Substitutions in a minibinder against an Activator of Hsp90 ATPase homologue domain

A tryptophan in an acidic, threonine-rich loop marked the binding site on the target, an Activator of Hsp90 ATPase homologue 1/2-like C-terminal domain-containing protein. Neighboring strands and a second acidic loop completed the surface. All structures and binding effects described here were computed, and none was tested experimentally.

Target sequence: MNTADFTTTILVSQSPEEVFNAVTNVRGWWSEEIEGNTAAQNDQFDYHYEDVHRCKIELIEVIPNQKVVWLVKENYFNFTEDKTEWTGTKPTFEITAKDGKTELRFTHFGLTSEYECFEICRGAWTNYIQNSLKKLIETGKGEPNATGKPQTENEKRLSKS

Starting binder sequence: GKSHREIFEEFKAEVLREVEAFIKKYNLNDAIAKKFLRELYANFDEMRELIRMVDLGLISEKEFEEKYEMVRKRILAKFRRFQVYYTVR

Co-folded model of the target and the binder:
Amino acid sequence: MNTADFTTTILVSQSPEEVFNAVTNVRGWWSEEIEGNTAAQNDQFDYHYEDVHRCKIELIEVIPNQKVVWLVKENYFNFTEDKTEWTGTKPTFEITAKDGKTELRFTHFGLTSEYECFEICRGAWTNYIQNSLKKLIETGKGEPNATGKPQTENEKRLSKS
Amino acid sequence: GKSHREIFEEFKAEVLREVEAFIKKYNLNDAIAKKFLRELYANFDEMRELIRMVDLGLISEKEFEEKYEMVRKRILAKFRRFQVYYTVR
Repeated sequence: MNTADFTTTILVSQSPEEVFNAVTNVRGWWSEEIEGNTAAQNDQFDYHYEDVHRCKIELIEVIPNQKVVWLVKENYFNFTEDKTEWTGTKPTFEITAKDGKTELRFTHFGLTSEYECFEICRGAWTNYIQNSLKKLIETGKGEPNATGKPQTENEKRLSKS
Repeated sequence: GKSHREIFEEFKAEVLREVEAFIKKYNLNDAIAKKFLRELYANFDEMRELIRMVDLGLISEKEFEEKYEMVRKRILAKFRRFQVYYTVR
């Protein structure tokens, strides 16, 4: 059984602390409409994008400058038969100093090619981590979802229904 | 070659072997584990019904392969999600 979890990695010149601060500033790279707290262990926040995707996330482990583990507590996708597909999965951010640079490894544990949303979710995560979060780290300004506007081609397509 | 039934029984046996090993390793008997098992067996029943339907000519081989693969993927995804719940920190 091939069940590799989705993962993507960026390498930046900023410090582990700068990377950690960007990761926990979720409004800076994922969505401006995040409700709740996103930085400390046991913080909870809600993400939504129109009627397409809603989720509630808890930060179940936070190791300053090293690791952030999210638990998806609740999830709704309007485009999958299993509406709650992400529930119980763990988006995880691991920060490592590496030859004078900093590596951020994002792994969404539980998100595998067997998921209905996989192609869409893979595209969305790749955009947010490789583009938005990287820009937030490197320049101080990311490209989170603005109020009510999709950013990926898949999100744009789904939001037009 | 192997019949649809033989392929299914081999898949079911392998999944159950891995699931039982995981449950034993982590001593799981909570509501999440019980719900997972109920859904797993319901999915096995769905596969068995698809096999019955194709064997009776009620669906085509192509339709069977598509639906069977969809249920197979669902089983594997739900099992990975179940494992992740107890192990990733």

The 89-residue binder met the target mainly through helix 3 and the tail that followed it. Each mutant was built on the incumbent, the best design so far, and compared with it. Substitutions always refer to the binder.

(1) Variant L76V+R81W+Y85R showed a large predicted loss in affinity. In helix 3, L76 had packed on target M1 and E114, R81 had formed a salt bridge with target D82 and hydrogen bonds to the adjoining backbone, and Y85 had bonded to the backbone of target K90. No reliable complex emerged, and no single substitution could be blamed.

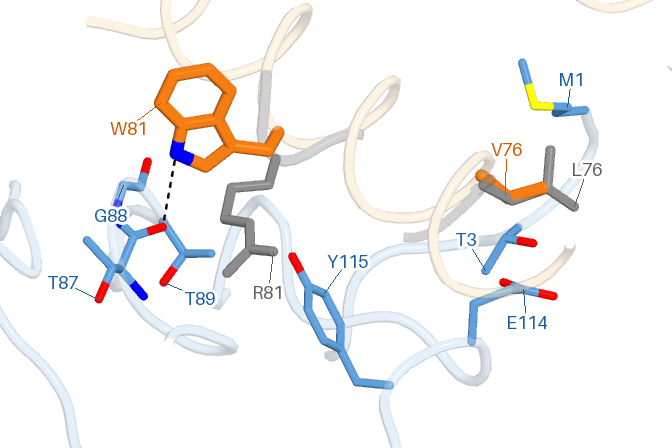
R81W and L76V near target M1, T87, T89 and E114, with old side chains gray, new ones orange and target residues blue. Dashes in these pictures mark polar contacts in a single prediction; a bond that most other predictions lack is treated as absent in the text.

(2) With E18D+L76I, binding was expected to be comparable. The shorter D18 in helix 1 only grazed target M1, while I76 kept both of leucine's contacts, suggesting that either hydrophobic isomer fitted. The starting design remained the incumbent.

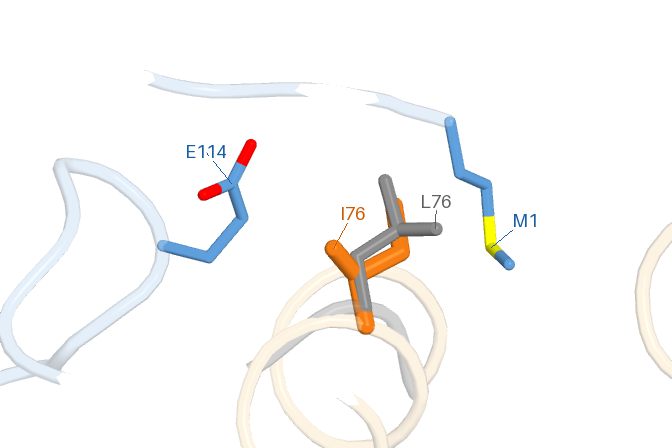
L76I beside target M1 and E114.

(3) K73Y+A77G+R80A was predicted to strongly disfavor complex formation and gave no dependable pose. K73 and A77 had rested against the target's E114 loop, and R80 had paired with target D5. Removing two positive charges facing acidic residues probably hurt, and glycine may have loosened the helix.

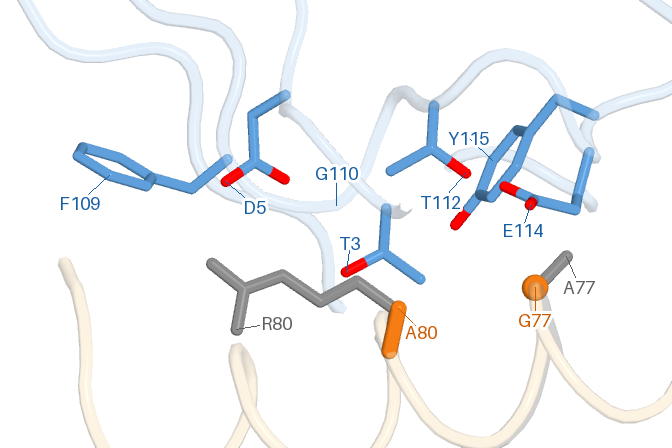
R80A and A77G laid onto the earlier design's pose, near target D5, E114 and Y115.

(4) Mutant M70L+L76I+R89Q enhanced modeled binding and became the incumbent. Where M70 had made no steady contact, L70 brushed target E81 and E116. I76 retained target E114 but left M1, and Q89 in the tail exchanged a backbone hydrogen bond to target K67 for glancing contacts. R81 also stopped packing on target G88. These changes did not readily explain the gain.

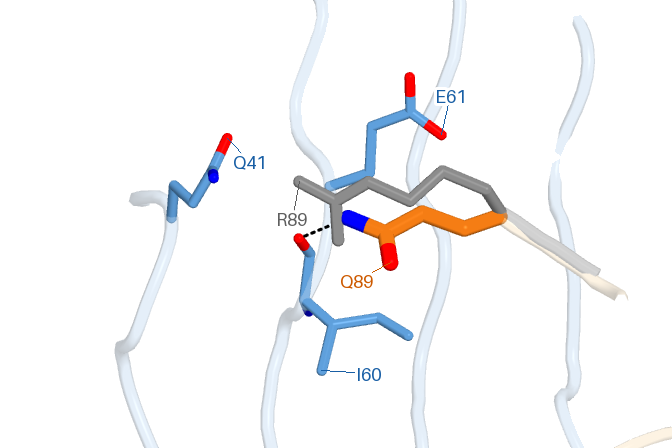
R89Q near target Q41, I60 and E61.

(5) Variant R80S+V84Y showed a large computed loss in affinity, with no credible pose. Serine could not replace the R80 salt bridge to target D5. V84 had nestled against target T89, K90 and F109 and bonded to the K90 backbone, a position where tyrosine was plausibly too bulky.

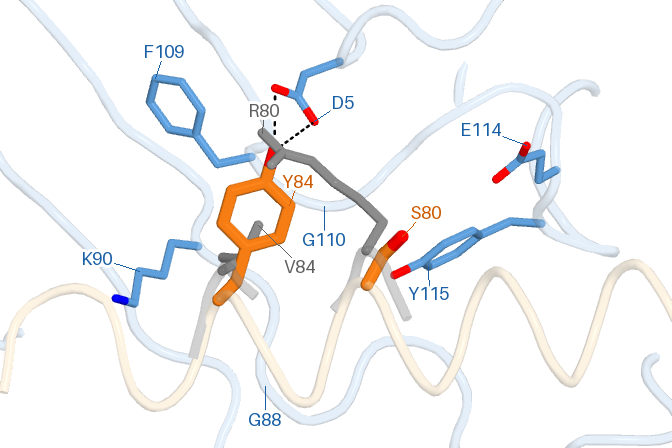
V84Y and R80S near target D5, K90 and F109.

(6) With A77V, binding was expected to be poorer. Valine still packed on target E114 and Y115, but R81 and Y85 lost hydrogen bonds to the target backbone and V84 left target T89. Binder R72 gained a salt bridge to target E114, while binder E69 came unfavorably close to the same carboxylate. The branched side chain seemed to have shifted the helix.

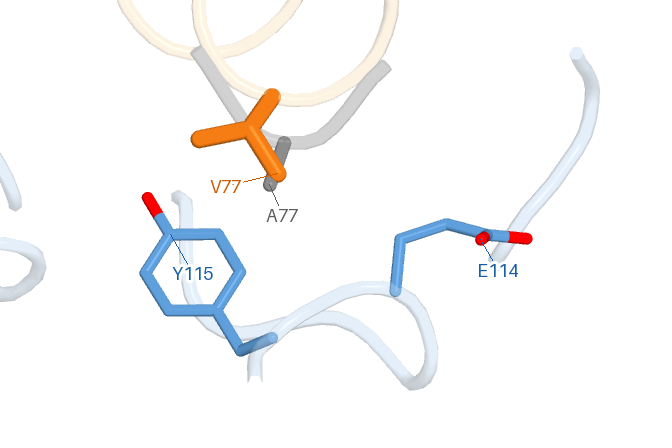
A77V against target E114 and Y115.

(7) K73Y+R80V was predicted to strongly disfavor complex formation. No reliable pose remained. Neutral side chains had again replaced the cations facing target E114 and D5, this time with A77 intact, which suggested that at least one of those two residues mattered.

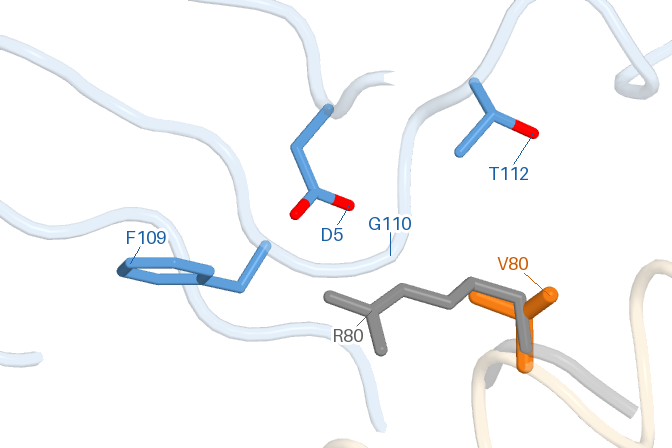
R80V near target D5, F109, G110 and T112.

(8) Mutant R81H+V84H sharply diminished modeled binding and could not be placed with confidence. Histidine, short and mostly neutral, was unlikely to reproduce the bonds from R81 to the target's D82 loop. At position 84, it put a polar ring where valine had met target F109.

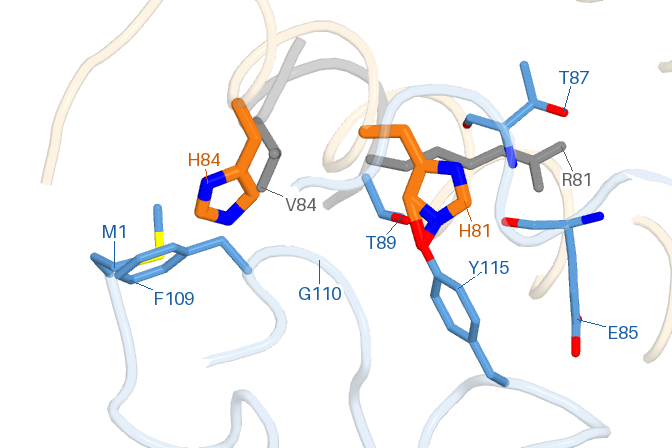
R81H and V84H near target E85, T87, T89 and F109.

(9) Variant V15M showed essentially no change in predicted affinity and was not retained. Neither side chain at this helix 1 position made steady contact with the target.

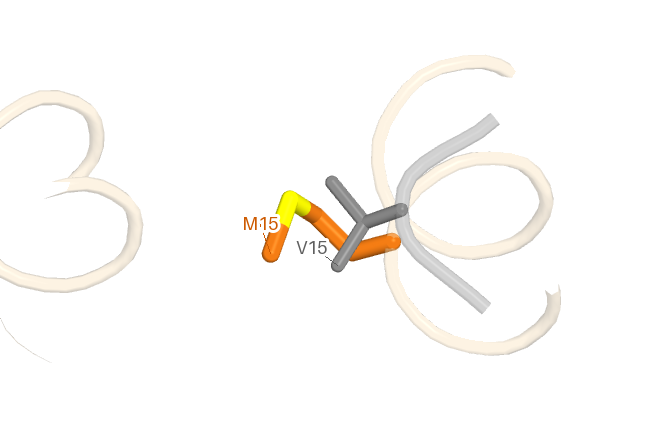
V15M, with no target residue close enough to be drawn.

(10) With K73E+A77L+V88M, binding was expected to be far poorer, and no trustworthy complex formed. Glutamate placed a like charge by target E114, leucine enlarged the snug position 77, and methionine lengthened a tail residue that had packed on target K90 and F109. Any of them could have contributed.

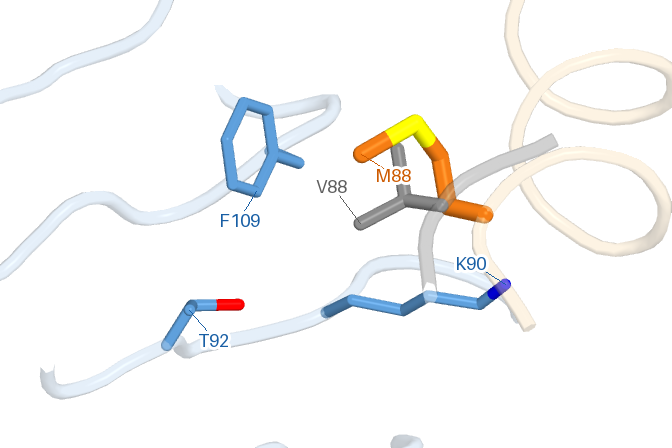
V88M near target K90, T92 and F109.

(11) R72Y+R81E+Q89N was predicted to strongly disfavor complex formation, leaving no dependable pose. R72 and Q89 had touched the target little, so suspicion fell on the charge reversal at 81, which pointed a carboxylate toward target D82 and E85.

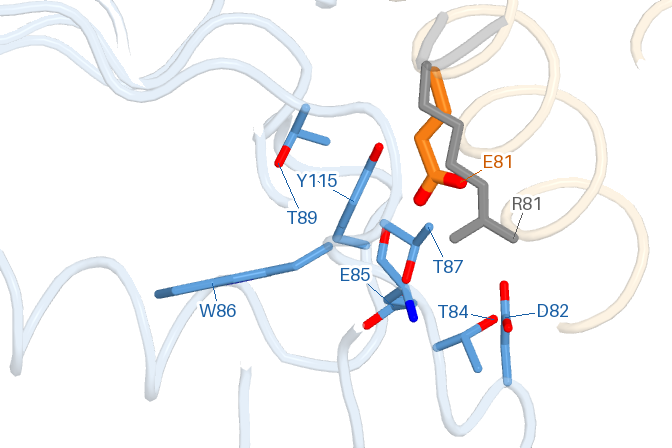
R81E laid onto the earlier design's pose, near target D82, E85 and W86.

(12) Mutant A31D+Q89R preserved modeled binding without displacing the incumbent. Position 31 in helix 2 stayed clear of the target. R89 regained its backbone bond to target K67, while R81 lost its bond to target T84 and V84 its packing on target T89. The identity of residue 89 appeared to matter little.

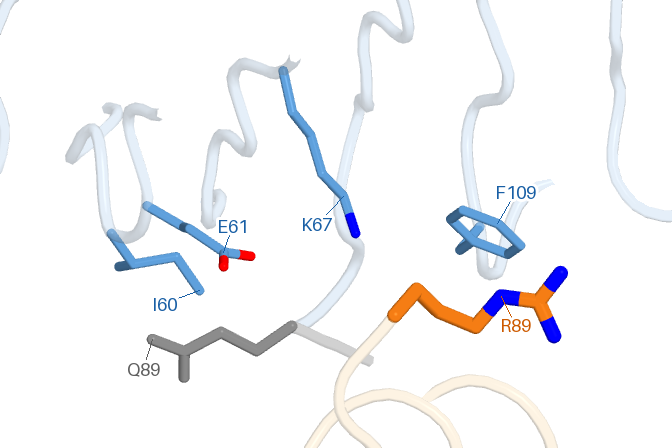
Q89R near target I60, E61, K67 and F109.

(13) Variant L70H+R80A showed a large predicted loss in affinity and no credible pose. Since L70 had only skimmed the target, losing the R80 salt bridge to target D5 was the likelier cause, although R80 was not changed alone.

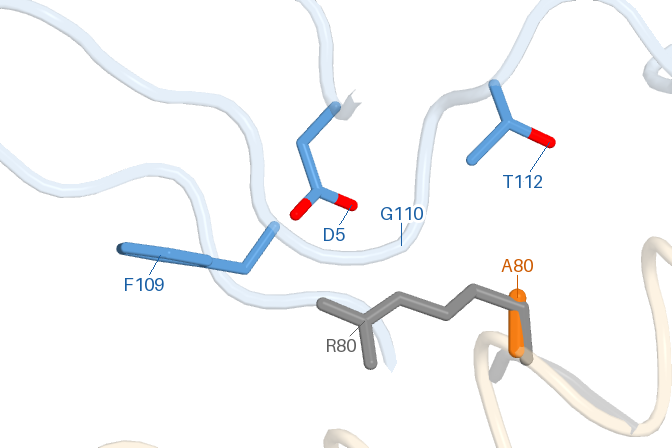
R80A near target D5, F109, G110 and T112.

(14) With V84L, binding was expected to be far poorer. One extra carbon and a shifted branch point were enough to leave no reliable complex. The space against target T89, K90 and F109 apparently demanded a particular shape as well as hydrophobicity.

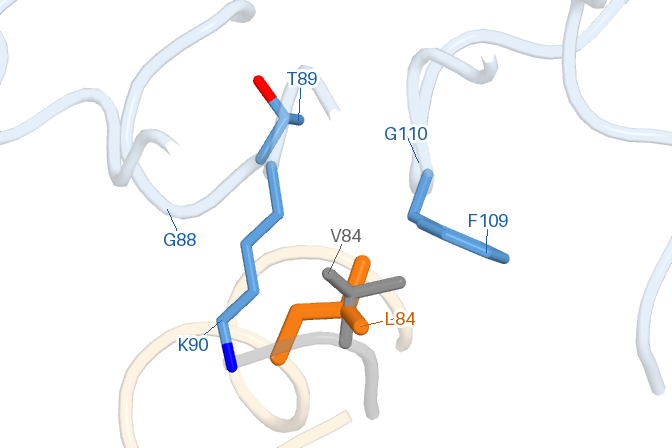
V84L near target T89, K90 and F109.

(15) A77V+V84I was predicted to strongly disfavor complex formation. A77V alone had been a milder setback, whereas this pair could not be placed confidently. Isoleucine kept valine's branching, so its added length probably crowded the patch around target K90 and F109.

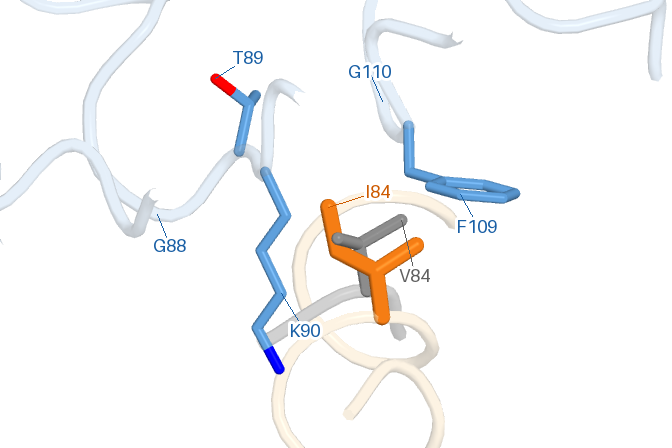
V84I near target T89, K90 and F109.

(16) Mutant R74K+V84L+V88D sharply diminished modeled binding, with no dependable pose. R74 in helix 3 had paired with target E81, and aspartate at 88 brought charge to a contact with the target's F109 ring. V84L had sufficed for such a loss, so the other two could not be judged.

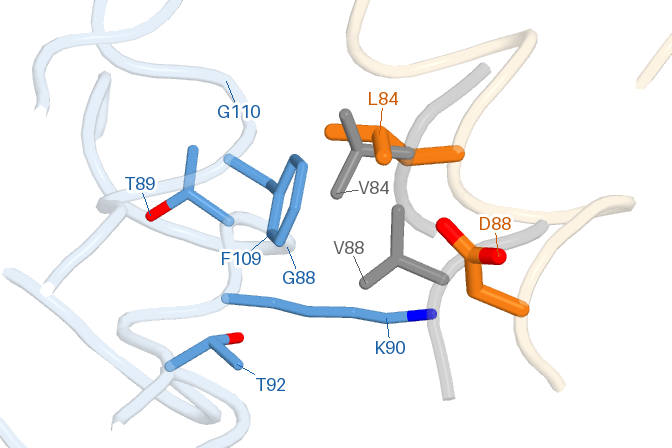
V84L and V88D near target T89, K90, T92 and F109.

(17) Variant K73R+R81Q showed a large predicted gain in affinity and became the incumbent. K73 had merely packed on target E114; R73 added a salt bridge to it and hydrogen bonds to the backbone of target S113 and Y115. Q81 gave up the salt bridge to target D82 but bonded to target Y115 and the backbone of T84 and T87. Binder K78 also gained bonds to target T84. Arginine's multiple donors and glutamine's compact amide plausibly suited these loops, though their contributions were not separated.

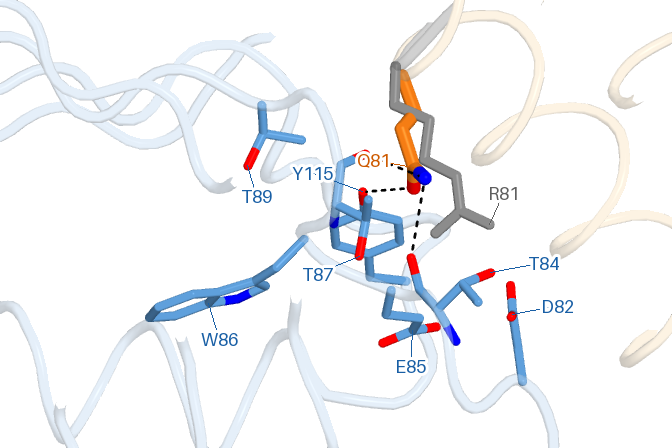
R81Q among target D82, T84, T87, T89 and Y115.

(18) With K78Q, binding was expected to be better, and the substitution was kept. In helix 3, K78 had formed a salt bridge with target D82 and hydrogen bonds to T84; Q78 hydrogen-bonded to both. Q81 gained a bond to the target T84 side chain while losing contact with T87 and T89. Two neutral amides may have matched this loop better, even at the cost of an ion pair.

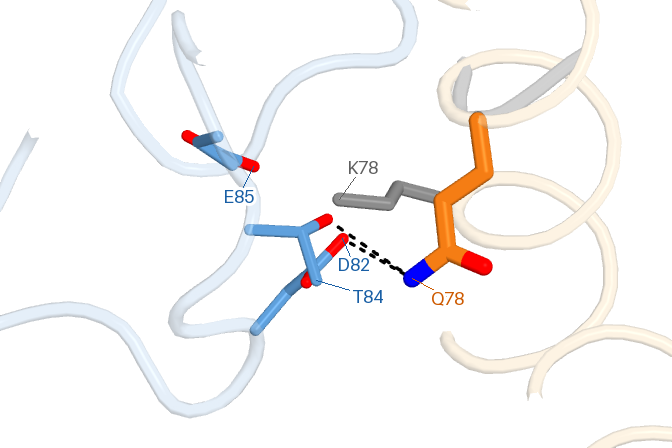
K78Q beside target D82, T84 and E85.

The best design carried M70L+K73R+L76I+K78Q+R81Q+R89Q. Its interface was modeled with confidence, and it was predicted to bind far better than the start.

Final binder sequence: GKSHREIFEEFKAEVLREVEAFIKKYNLNDAIAKKFLRELYANFDEMRELIRMVDLGLISEKEFEEKYELVRRRIIAQFRQFQVYYTVQ

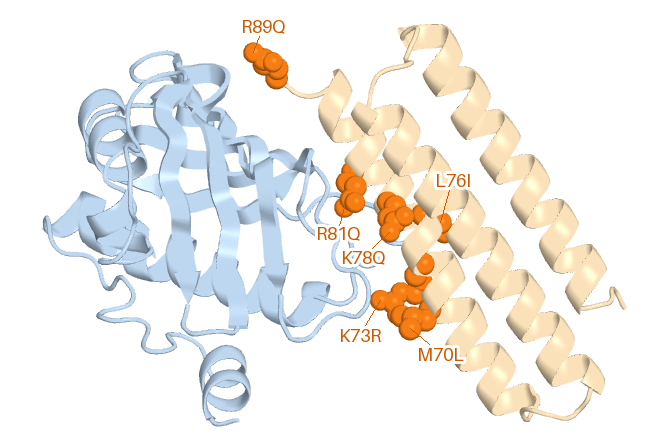
The whole final complex, with the target pale blue, the binder pale orange and side chains that differ from the start as orange spheres.

For this target, the predictions favored a helix with compact side chains at its closest contacts: alanine at 77 against target E114 and Y115, and valine at 84 against target T89, K90 and F109. Leucine or isoleucine served at 76, while Y85 and V88 held the backbone of target K90. Arginines at 73, 74 and 80 paired with target E114, E81 and D5, respectively. Along the target's D82 to T84 stretch, the models favored glutamines at 78 and 81, so positive charge was not required at every acidic patch.

The clearest things to avoid were larger residues at 77 and 84. Removing R80, placing acids at 73, 81 or 88, and putting rings at 73 or 81 also accompanied large predicted losses, though only in combination with other substitutions. Positions 15, 18, 31 and 89 appeared more forgiving.